# A nanobody against a Paenibacillus albidus AraC effector-binding domain protein

The nanobody covers a surface of helices, strands and short loops, where aromatic and aliphatic side chains lie beside polar ones. This surface belongs to an AraC effector-binding domain-containing protein from Paenibacillus albidus, of which the sequence here may be a single domain.

Target sequence: MNTEIVHKGEFTLCGISTRTTNAEEMSGKGRLSQLWQDYFSSSLASRVADPSSQLIYALYTDYESDASGAYTVIVGQDVAAEEVNPADGYQYAKVPEGKYMVFTVPAGPVYEKVAQTWGEIWAYFQNAAEVRTYIGDYECYDSRNADPAEIKIYIGIQ

Starting nanobody: QVQLQESGGGLVQPGGSLRLSCAASGDTSGNLIEGWYRQSPGKQRELVATIAVGGYTFHVYSVKGRFTISRENAKNAWYLQMNSLKPEDTGVYYCHAGDLGFRQSWGQGTQVTVSS

Structure prediction before any mutation:
Amino acid sequence: MNTEIVHKGEFTLCGISTRTTNAEEMSGKGRLSQLWQDYFSSSLASRVADPSSQLIYALYTDYESDASGAYTVIVGQDVAAEEVNPADGYQYAKVPEGKYMVFTVPAGPVYEKVAQTWGEIWAYFQNAAEVRTYIGDYECYDSRNADPAEIKIYIGIQ
Amino acid sequence: QVQLQESGGGLVQPGGSLRLSCAASGDTSGNLIEGWYRQSPGKQRELVATIAVGGYTFHVYSVKGRFTISRENAKNAWYLQMNSLKPEDTGVYYCHAGDLGFRQSWGQGTQVTVSS
Repeated sequence: MNTEIVHKGEFTLCGISTRTTNAEEMSGKGRLSQLWQDYFSSSLASRVADPSSQLIYALYTDYESDASGAYTVIVGQDVAAEEVNPADGYQYAKVPEGKYMVFTVPAGPVYEKVAQTWGEIWAYFQNAAEVRTYIGDYECYDSRNADPAEIKIYIGIQ
Repeated sequence: QVQLQESGGGLVQPGGSLRLSCAASGDTSGNLIEGWYRQSPGKQRELVATIAVGGYTFHVYSVKGRFTISRENAKNAWYLQMNSLKPEDTGVYYCHAGDLGFRQSWGQGTQVTVSS
């Protein structure tokens, strides 16, 4: 598993959101599949000049506590601050500035490899010296220059 | 962009079962969602079930417990197992995929008819 630690500045997402728990997602009461479907059914693609050159983000935020509690997921695209338009009906959120541990998702079927990487992340932090902040974690799906696309998971740490 | 082709539709009696298959040409490893929609006569196309990035599945309430979406990576295909079919399930079933480039692909549809 390839990792590194980086500092990232704050940026703004425009997307579709839902609130859920890991327990609900594992029990068949989950909302994340519908969230992704709602994203693809939305007109958010019309807000970028070239769909093949965009980044898709999934931000995990508003944690009630840690991974065991409720959290909000926003699936969307980054936008400049002057492009924020709350009347358009989409959700806007800030991805926090901070230190992140970055986990690179291996090549292969995205739905399978992203899930596997989260499992490895959870195992890593069971005994890690690094401490998760739970102020914001995110997945970045980068299809701009790569086939296969490059996918990274950013975990906020102290 | 992938091309999608459904198979497995047909005529079946109420209470019967069918398994729909969606075969994809091209690379599906970048798909973020894969799913099934249906369209009954005179109605709009509606979602039936999806598999999303992370492995999460969703089934609409009217089919939950009766239909199951699944995927087979080795065959580049996904399926809809339909059990306990009702006349209300009659329609044209379409497979669907959406990928990292915001490209969406649809199959041509397969007819499912549930009647005695």

All structures and effects below are predictions from a structural model, plausible but untested by experiment. Numbering is sequential along each chain and follows no antibody scheme. Each design is made from, and compared with, the best one so far, called the template.

## CDR3 and its hydrophobic patch

His59Asn with Phe102Leu is predicted to be advantageous. In the binder's CDR3, Phe102 lies against target Tyr39, Ala45, Pro51, Gln54 and Ile56. Leucine gives up Pro51 and Gln54 but reaches target Phe40, so a smaller hydrophobic group seems sufficient. Binder position 59 makes no stable contact before or after, though its share in the gain cannot be separated. Both mutations enter the template.

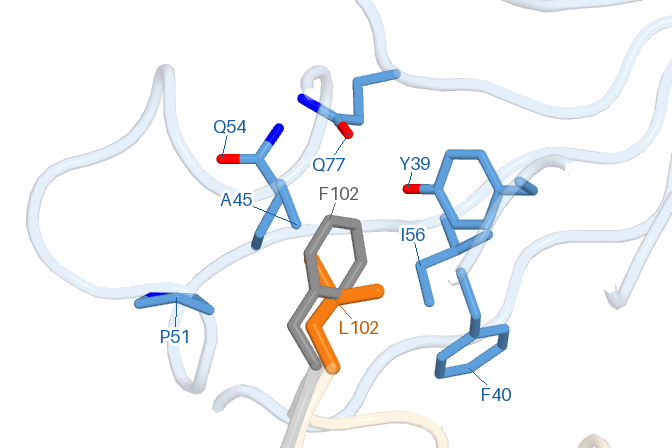
Phe102Leu near target Tyr39, Phe40, Ala45 and Ile56, with the old side chain gray, the new one orange and target residues blue. Here and below, any dashes link polar atoms that lie close in one sampled model; some don't hold up in repeat predictions, and the text doesn't count them.

## CDR1, CDR2 and the target helices

Tyr56Arg with His96Asn ranks far lower. In the template, Tyr56 rests on target Glu25 and Leu32 and has a backbone hydrogen bond to target Ser33, while binder His96 only grazes target Gln37. The mutant has no reliable placement. Arginine could in principle pair with Glu25, but it may replace the ring's packing poorly.

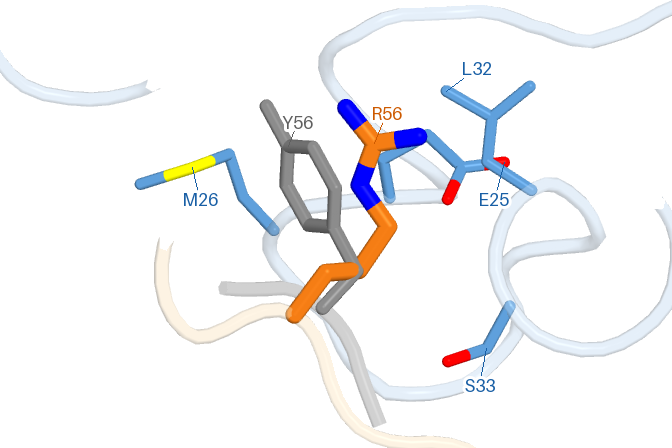
Tyr56Arg overlaid on the template pose, beside target Glu25, Met26, Leu32 and Ser33.

Ile33Phe with Tyr56Trp gives a large predicted loss. Binder Ile33 fits against target Trp36, Gln37 and Phe40. Both mutations enlarge side chains that already touch the target, so crowding is plausible, although the resulting complex is too uncertain to show it.

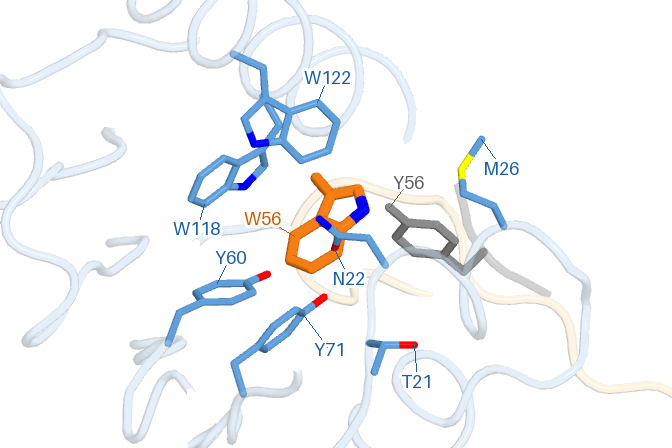
Tyr56Trp superimposed on the template pose, with target Asn22, Tyr60, Tyr71 and Trp118.

With Ser29Lys and Ile33Arg, predicted binding is sharply reduced. Binder Ser29 forms a backbone-to-backbone hydrogen bond with target Val110, which lysine could in principle keep. No dependable pose emerges, but replacing the binder's Ile33 with a long, charged side chain may spoil the packing on target Trp36 and Phe40.

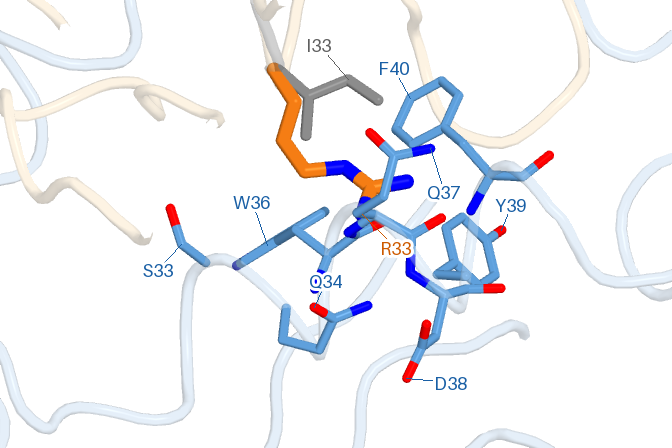
Ile33Arg overlaid on the template pose, near target Trp36, Gln37 and Phe40.

The calculation strongly disfavors Val53Pro with Gln104Asp. Binder Val53 nestles among target Trp36, Val110, Tyr111, Val114 and Tyr141, and binder Gln104 hydrogen-bonds to the backbone of target Phe40. Proline restricts the loop, while aspartate is shorter than glutamine and lacks its side-chain donor. Either could explain why no clear binding mode is found.

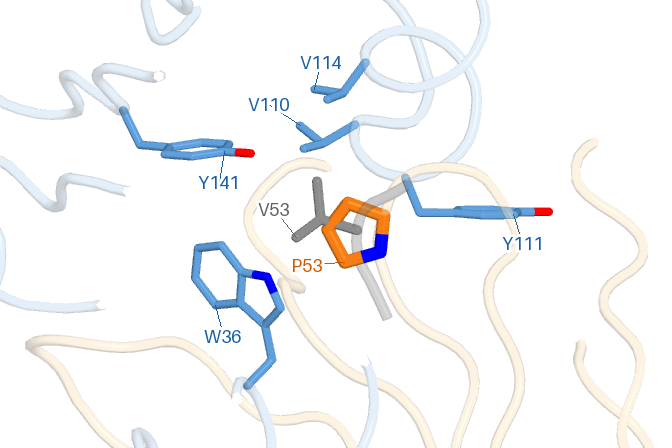
Val53Pro set onto the template pose, among target Trp36, Val110, Tyr111, Val114 and Tyr141.

## The polar surroundings of CDR3

His96Asn with Gly101Asp yields a predicted gain. Both original residues only brush the target, whereas Asn96 hydrogen-bonds to target Gln37 and Asp101 to target Ser143. The binder's CDR2 also adjusts: Val53 gains a backbone hydrogen bond to target Trp36, and Gly54 loses its bond to target Tyr111. The new polar contacts probably help, and both mutations are kept. In hindsight, Arg56 is the likelier cause of the earlier loss involving His96Asn.

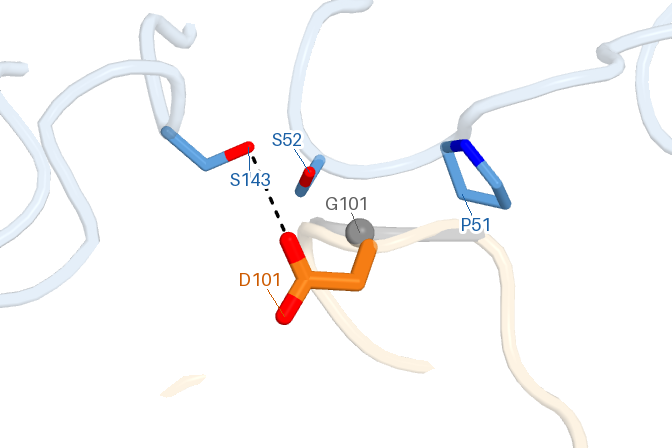
Gly101Asp with target Pro51, Ser52 and Ser143.

## Around target Trp36 and Tyr141

Leu32Tyr with Ile51Val is predicted to be severely damaging. Binder Leu32 sits against target Trp36, Phe40, Val110 and Tyr141, while binder Ile51 scarcely reaches target Ser33. The mutant cannot be placed with confidence, but a larger, hydroxyl-bearing ring in leucine's hydrophobic niche is the more obvious suspect.

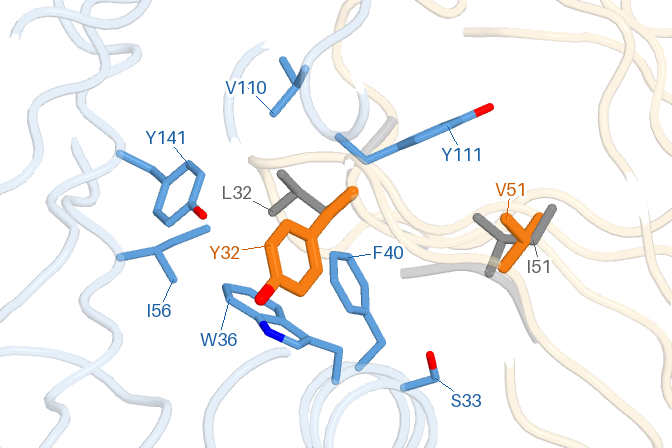
Leu32Tyr and Ile51Val overlaid on the template pose, with target Ser33, Trp36, Phe40 and Tyr141.

Ser29Phe with Leu32Phe ranks far below the template. Without a trustworthy pose, the fate of the backbone bond from binder position 29 to target Val110 is unknown. Phenylalanine lacks tyrosine's hydroxyl, so if binder position 32 underlies both losses, ring size or shape is the likelier problem.

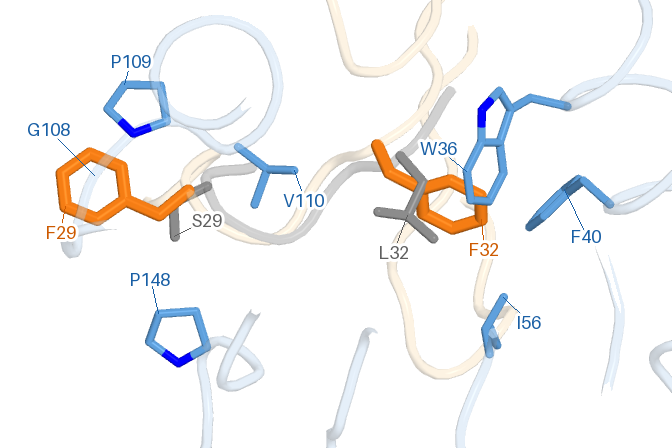
Leu32Phe and Ser29Phe near target Trp36, Phe40, Pro109 and Val110.

For Val53Thr with Leu100Phe, the predicted loss is large. Threonine keeps valine's shape but brings a hydroxyl to the hydrophobic cluster around target Trp36 and Val114. Phenylalanine adds bulk where binder Leu100 meets target Tyr141. Either may be at fault, and the modelled complex is too uncertain to tell.

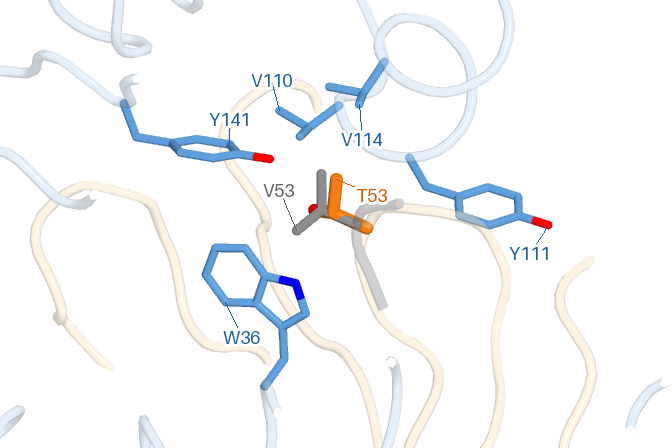
Val53Thr among target Trp36, Val110, Tyr111, Val114 and Tyr141.

## CDR2 beside target Asn22 and Glu25

Tyr56Phe with Phe58Lys improves predicted binding. Without its hydroxyl, the binder's ring at 56 keeps target Glu25 and exchanges Met26 for Asn22 and Leu32. Binder Phe58 only skims target Ser33, and lysine there makes no lasting contact, so it may simply suit an exposed position. Binder Leu100 also picks up target Ala149. Both mutations join the template, their separate effects unknown.

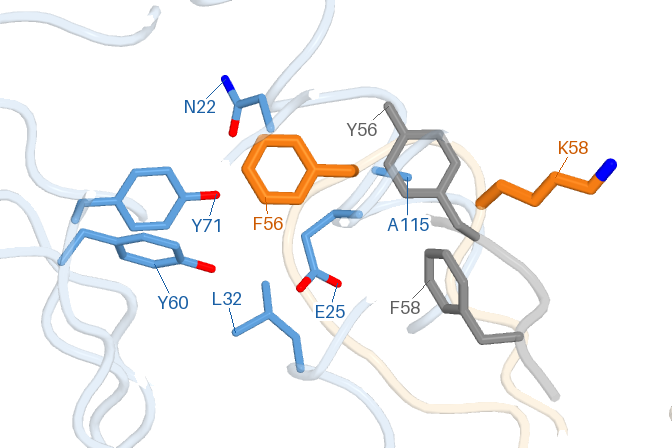
Tyr56Phe and Phe58Lys, with the old binder overlaid on the new pose, near target Asn22, Glu25 and Leu32.

Val53Pro with Phe56Tyr is heavily disfavored by the calculation. Proline retains target Trp36 and Tyr141 but loses Tyr111 and Val114, while the tyrosine trades target Glu25 and Leu32 for Trp118 and Trp122. The hydrogen bonds from binder Ser29 and Asn96 also disappear. Since earlier templates accommodate Tyr56 and both Pro53 designs fare badly, proline is the probable cause.

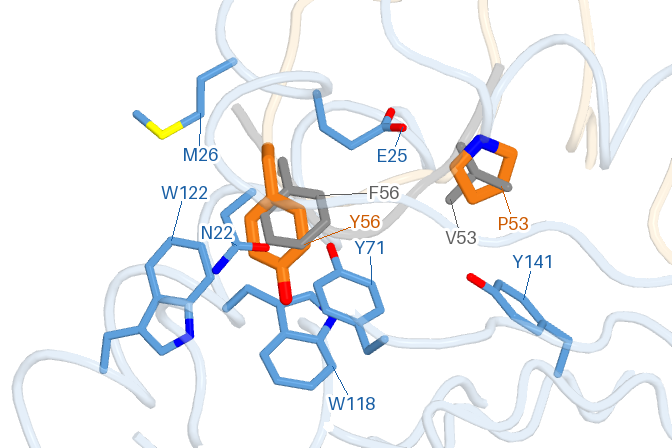
Phe56Tyr and Val53Pro with target Asn22, Trp118, Trp122 and Tyr141.

## The edges of CDR1 and CDR2

Gly35Phe with Arg103Asp greatly reduces predicted binding. Binder Gly35 and Arg103 have only glancing contact with target Gln37 and Phe40, respectively, so lost contacts explain little, and the mutant's position is unresolved. There may be no room for a ring at 35, or the charge reversal may unsettle CDR3.

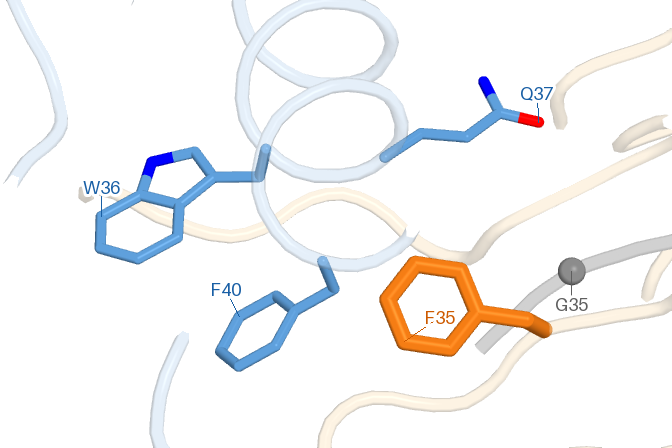
Gly35Phe beside target Trp36, Gln37 and Phe40.

Ser29Trp with Gly55Trp ranks higher. Binder Trp29 preserves the backbone bond to target Val110 and lies against target Gly108 and Pro109. Where glycine has no persistent contact, binder Trp55 meets target Tyr60, Tyr71 and Trp118, with hydrogen bonds to target Asn22 and Tyr71 and a backbone hydrogen bond to Tyr60. Both rings appear to cover previously unused surface, and both are carried forward, though neither is tested alone.

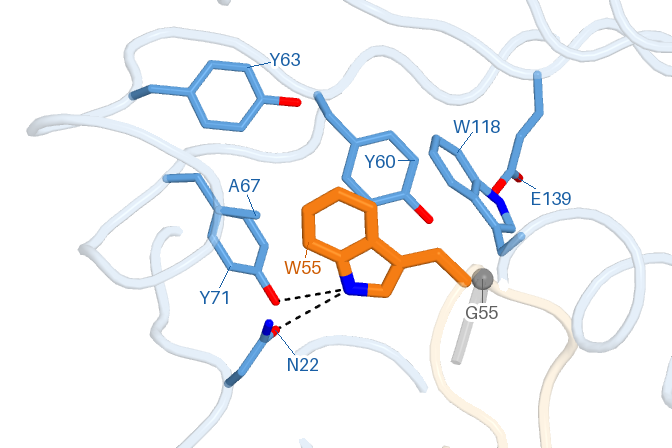
Gly55Trp among target Asn22, Tyr60, Tyr71 and Trp118.

## Around target Gln37 and Tyr111

Ile33Val with Asn96Gln is predicted to be tolerated, ranking about level with the template. Valine preserves the packing on target Trp36, Gln37 and Phe40 and the backbone hydrogen bond to target Tyr111, and glutamine still bonds to Gln37. Binder Trp55 loses its backbone bond and binder Leu102 its contact with Phe40, at no evident net cost. The template stays as it is.

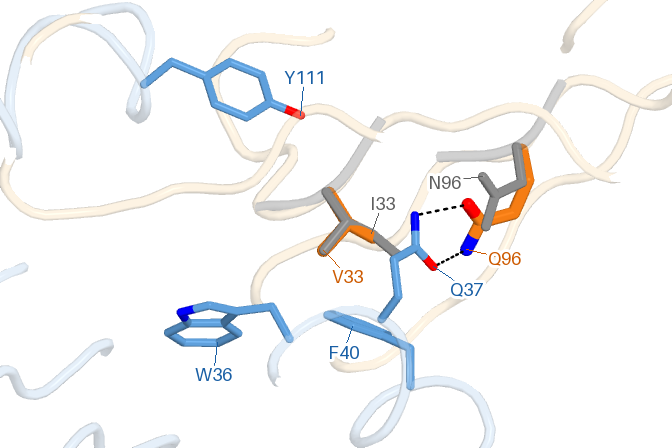
Ile33Val and Asn96Gln with target Trp36, Gln37, Phe40 and Tyr111.

Thr50Ile with Val53Ile brings a steep predicted loss. Binder Thr50 touches target Ser33 and hydrogen-bonds to target Gln37, a bond that an isoleucine side chain cannot make. At binder position 53, an extra carbon may overfill the space beside target Trp36. No reliable structure distinguishes these explanations.

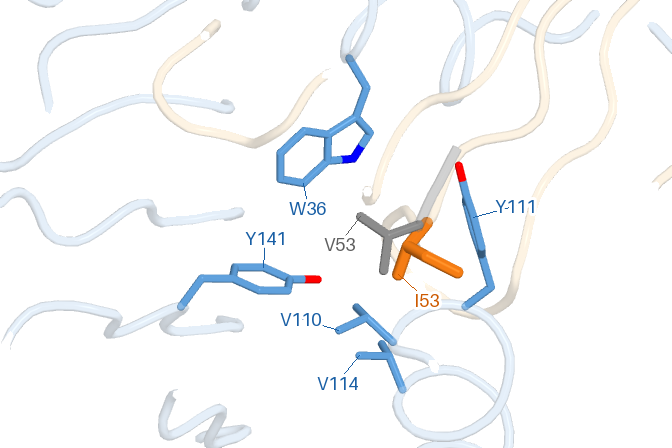
Val53Ile superimposed on the template pose, among target Trp36, Val110, Val114 and Tyr141.

Glu34Asp with Thr50His ranks lower and is not kept. Aspartate adds a hydrogen bond to target Tyr111, and histidine bonds to target Ser33 instead of Gln37. Meanwhile, binder Ile33 loses its packing on target Trp36, binder Tyr37 its packing on target Gln37, and binder Trp55 its backbone bond to target Tyr60. The new polar contacts may come at the expense of the surrounding fit.

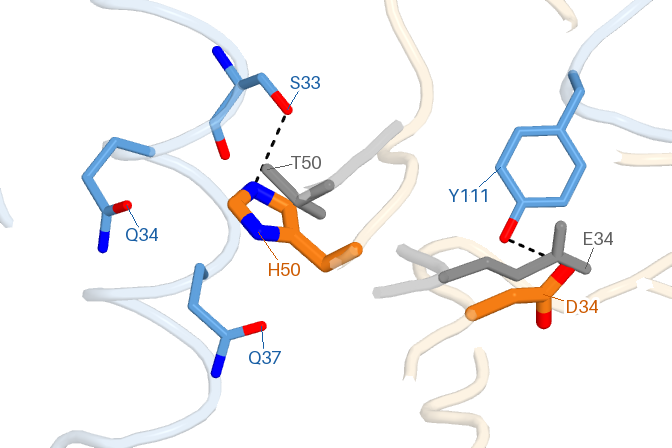
Thr50His and Glu34Asp near target Ser33, Gln34, Gln37 and Tyr111.

## The whole interface

The best design overall is the one that introduces Ser29Trp and Gly55Trp, on top of Tyr56Phe, Phe58Lys, His59Asn, His96Asn, Gly101Asp and Phe102Leu. It ranks far above the starting nanobody, and its interface is predicted with confidence.

Final nanobody: QVQLQESGGGLVQPGGSLRLSCAASGDTWGNLIEGWYRQSPGKQRELVATIAVGWFTKNVYSVKGRFTISRENAKNAWYLQMNSLKPEDTGVYYCNAGDLDLRQSWGQGTQVTVSS

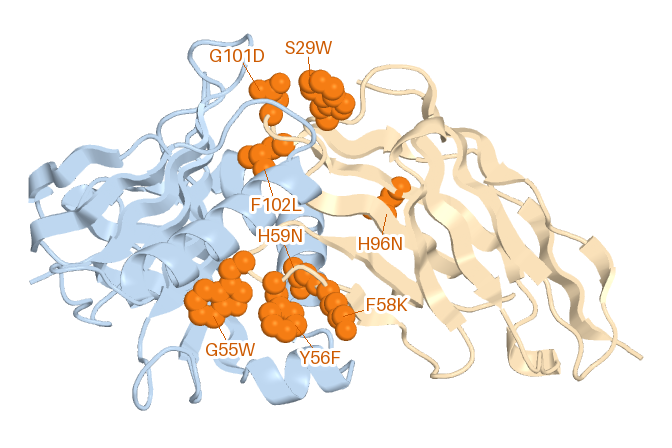
The final complex, with the target pale blue, the binder pale orange and side chains that differ from the start as orange spheres.

The predictions favor compact aliphatic side chains at the center: binder Leu32, Ile33 or Val33, and Val53, against the patch formed by target Trp36, Phe40, Val114 and Tyr141. Leucines at binder positions 100 and 102 extend this packing. Aromatic rings are favored farther out, with binder Trp29 on target Gly108 and Pro109, binder Trp55 among target Tyr60, Tyr71 and Trp118, and binder Phe56 beside target Asn22 and Glu25. Polar target residues call for hydrogen-bonding partners: binder Tyr37, Thr50 and an amide at 96 for target Gln37, and binder Asp101 for target Ser143.

The predictions disfavor binders with rings at 32, 33, 35 or 100, arginine at 33, arginine or tryptophan at 56, isoleucine or histidine at 50, or aspartate at 103 or 104. Because every mutation comes paired with another, these warnings are inferences. The most consistent concerns binder Val53, where every design substituting proline, threonine or isoleucine ranks far lower.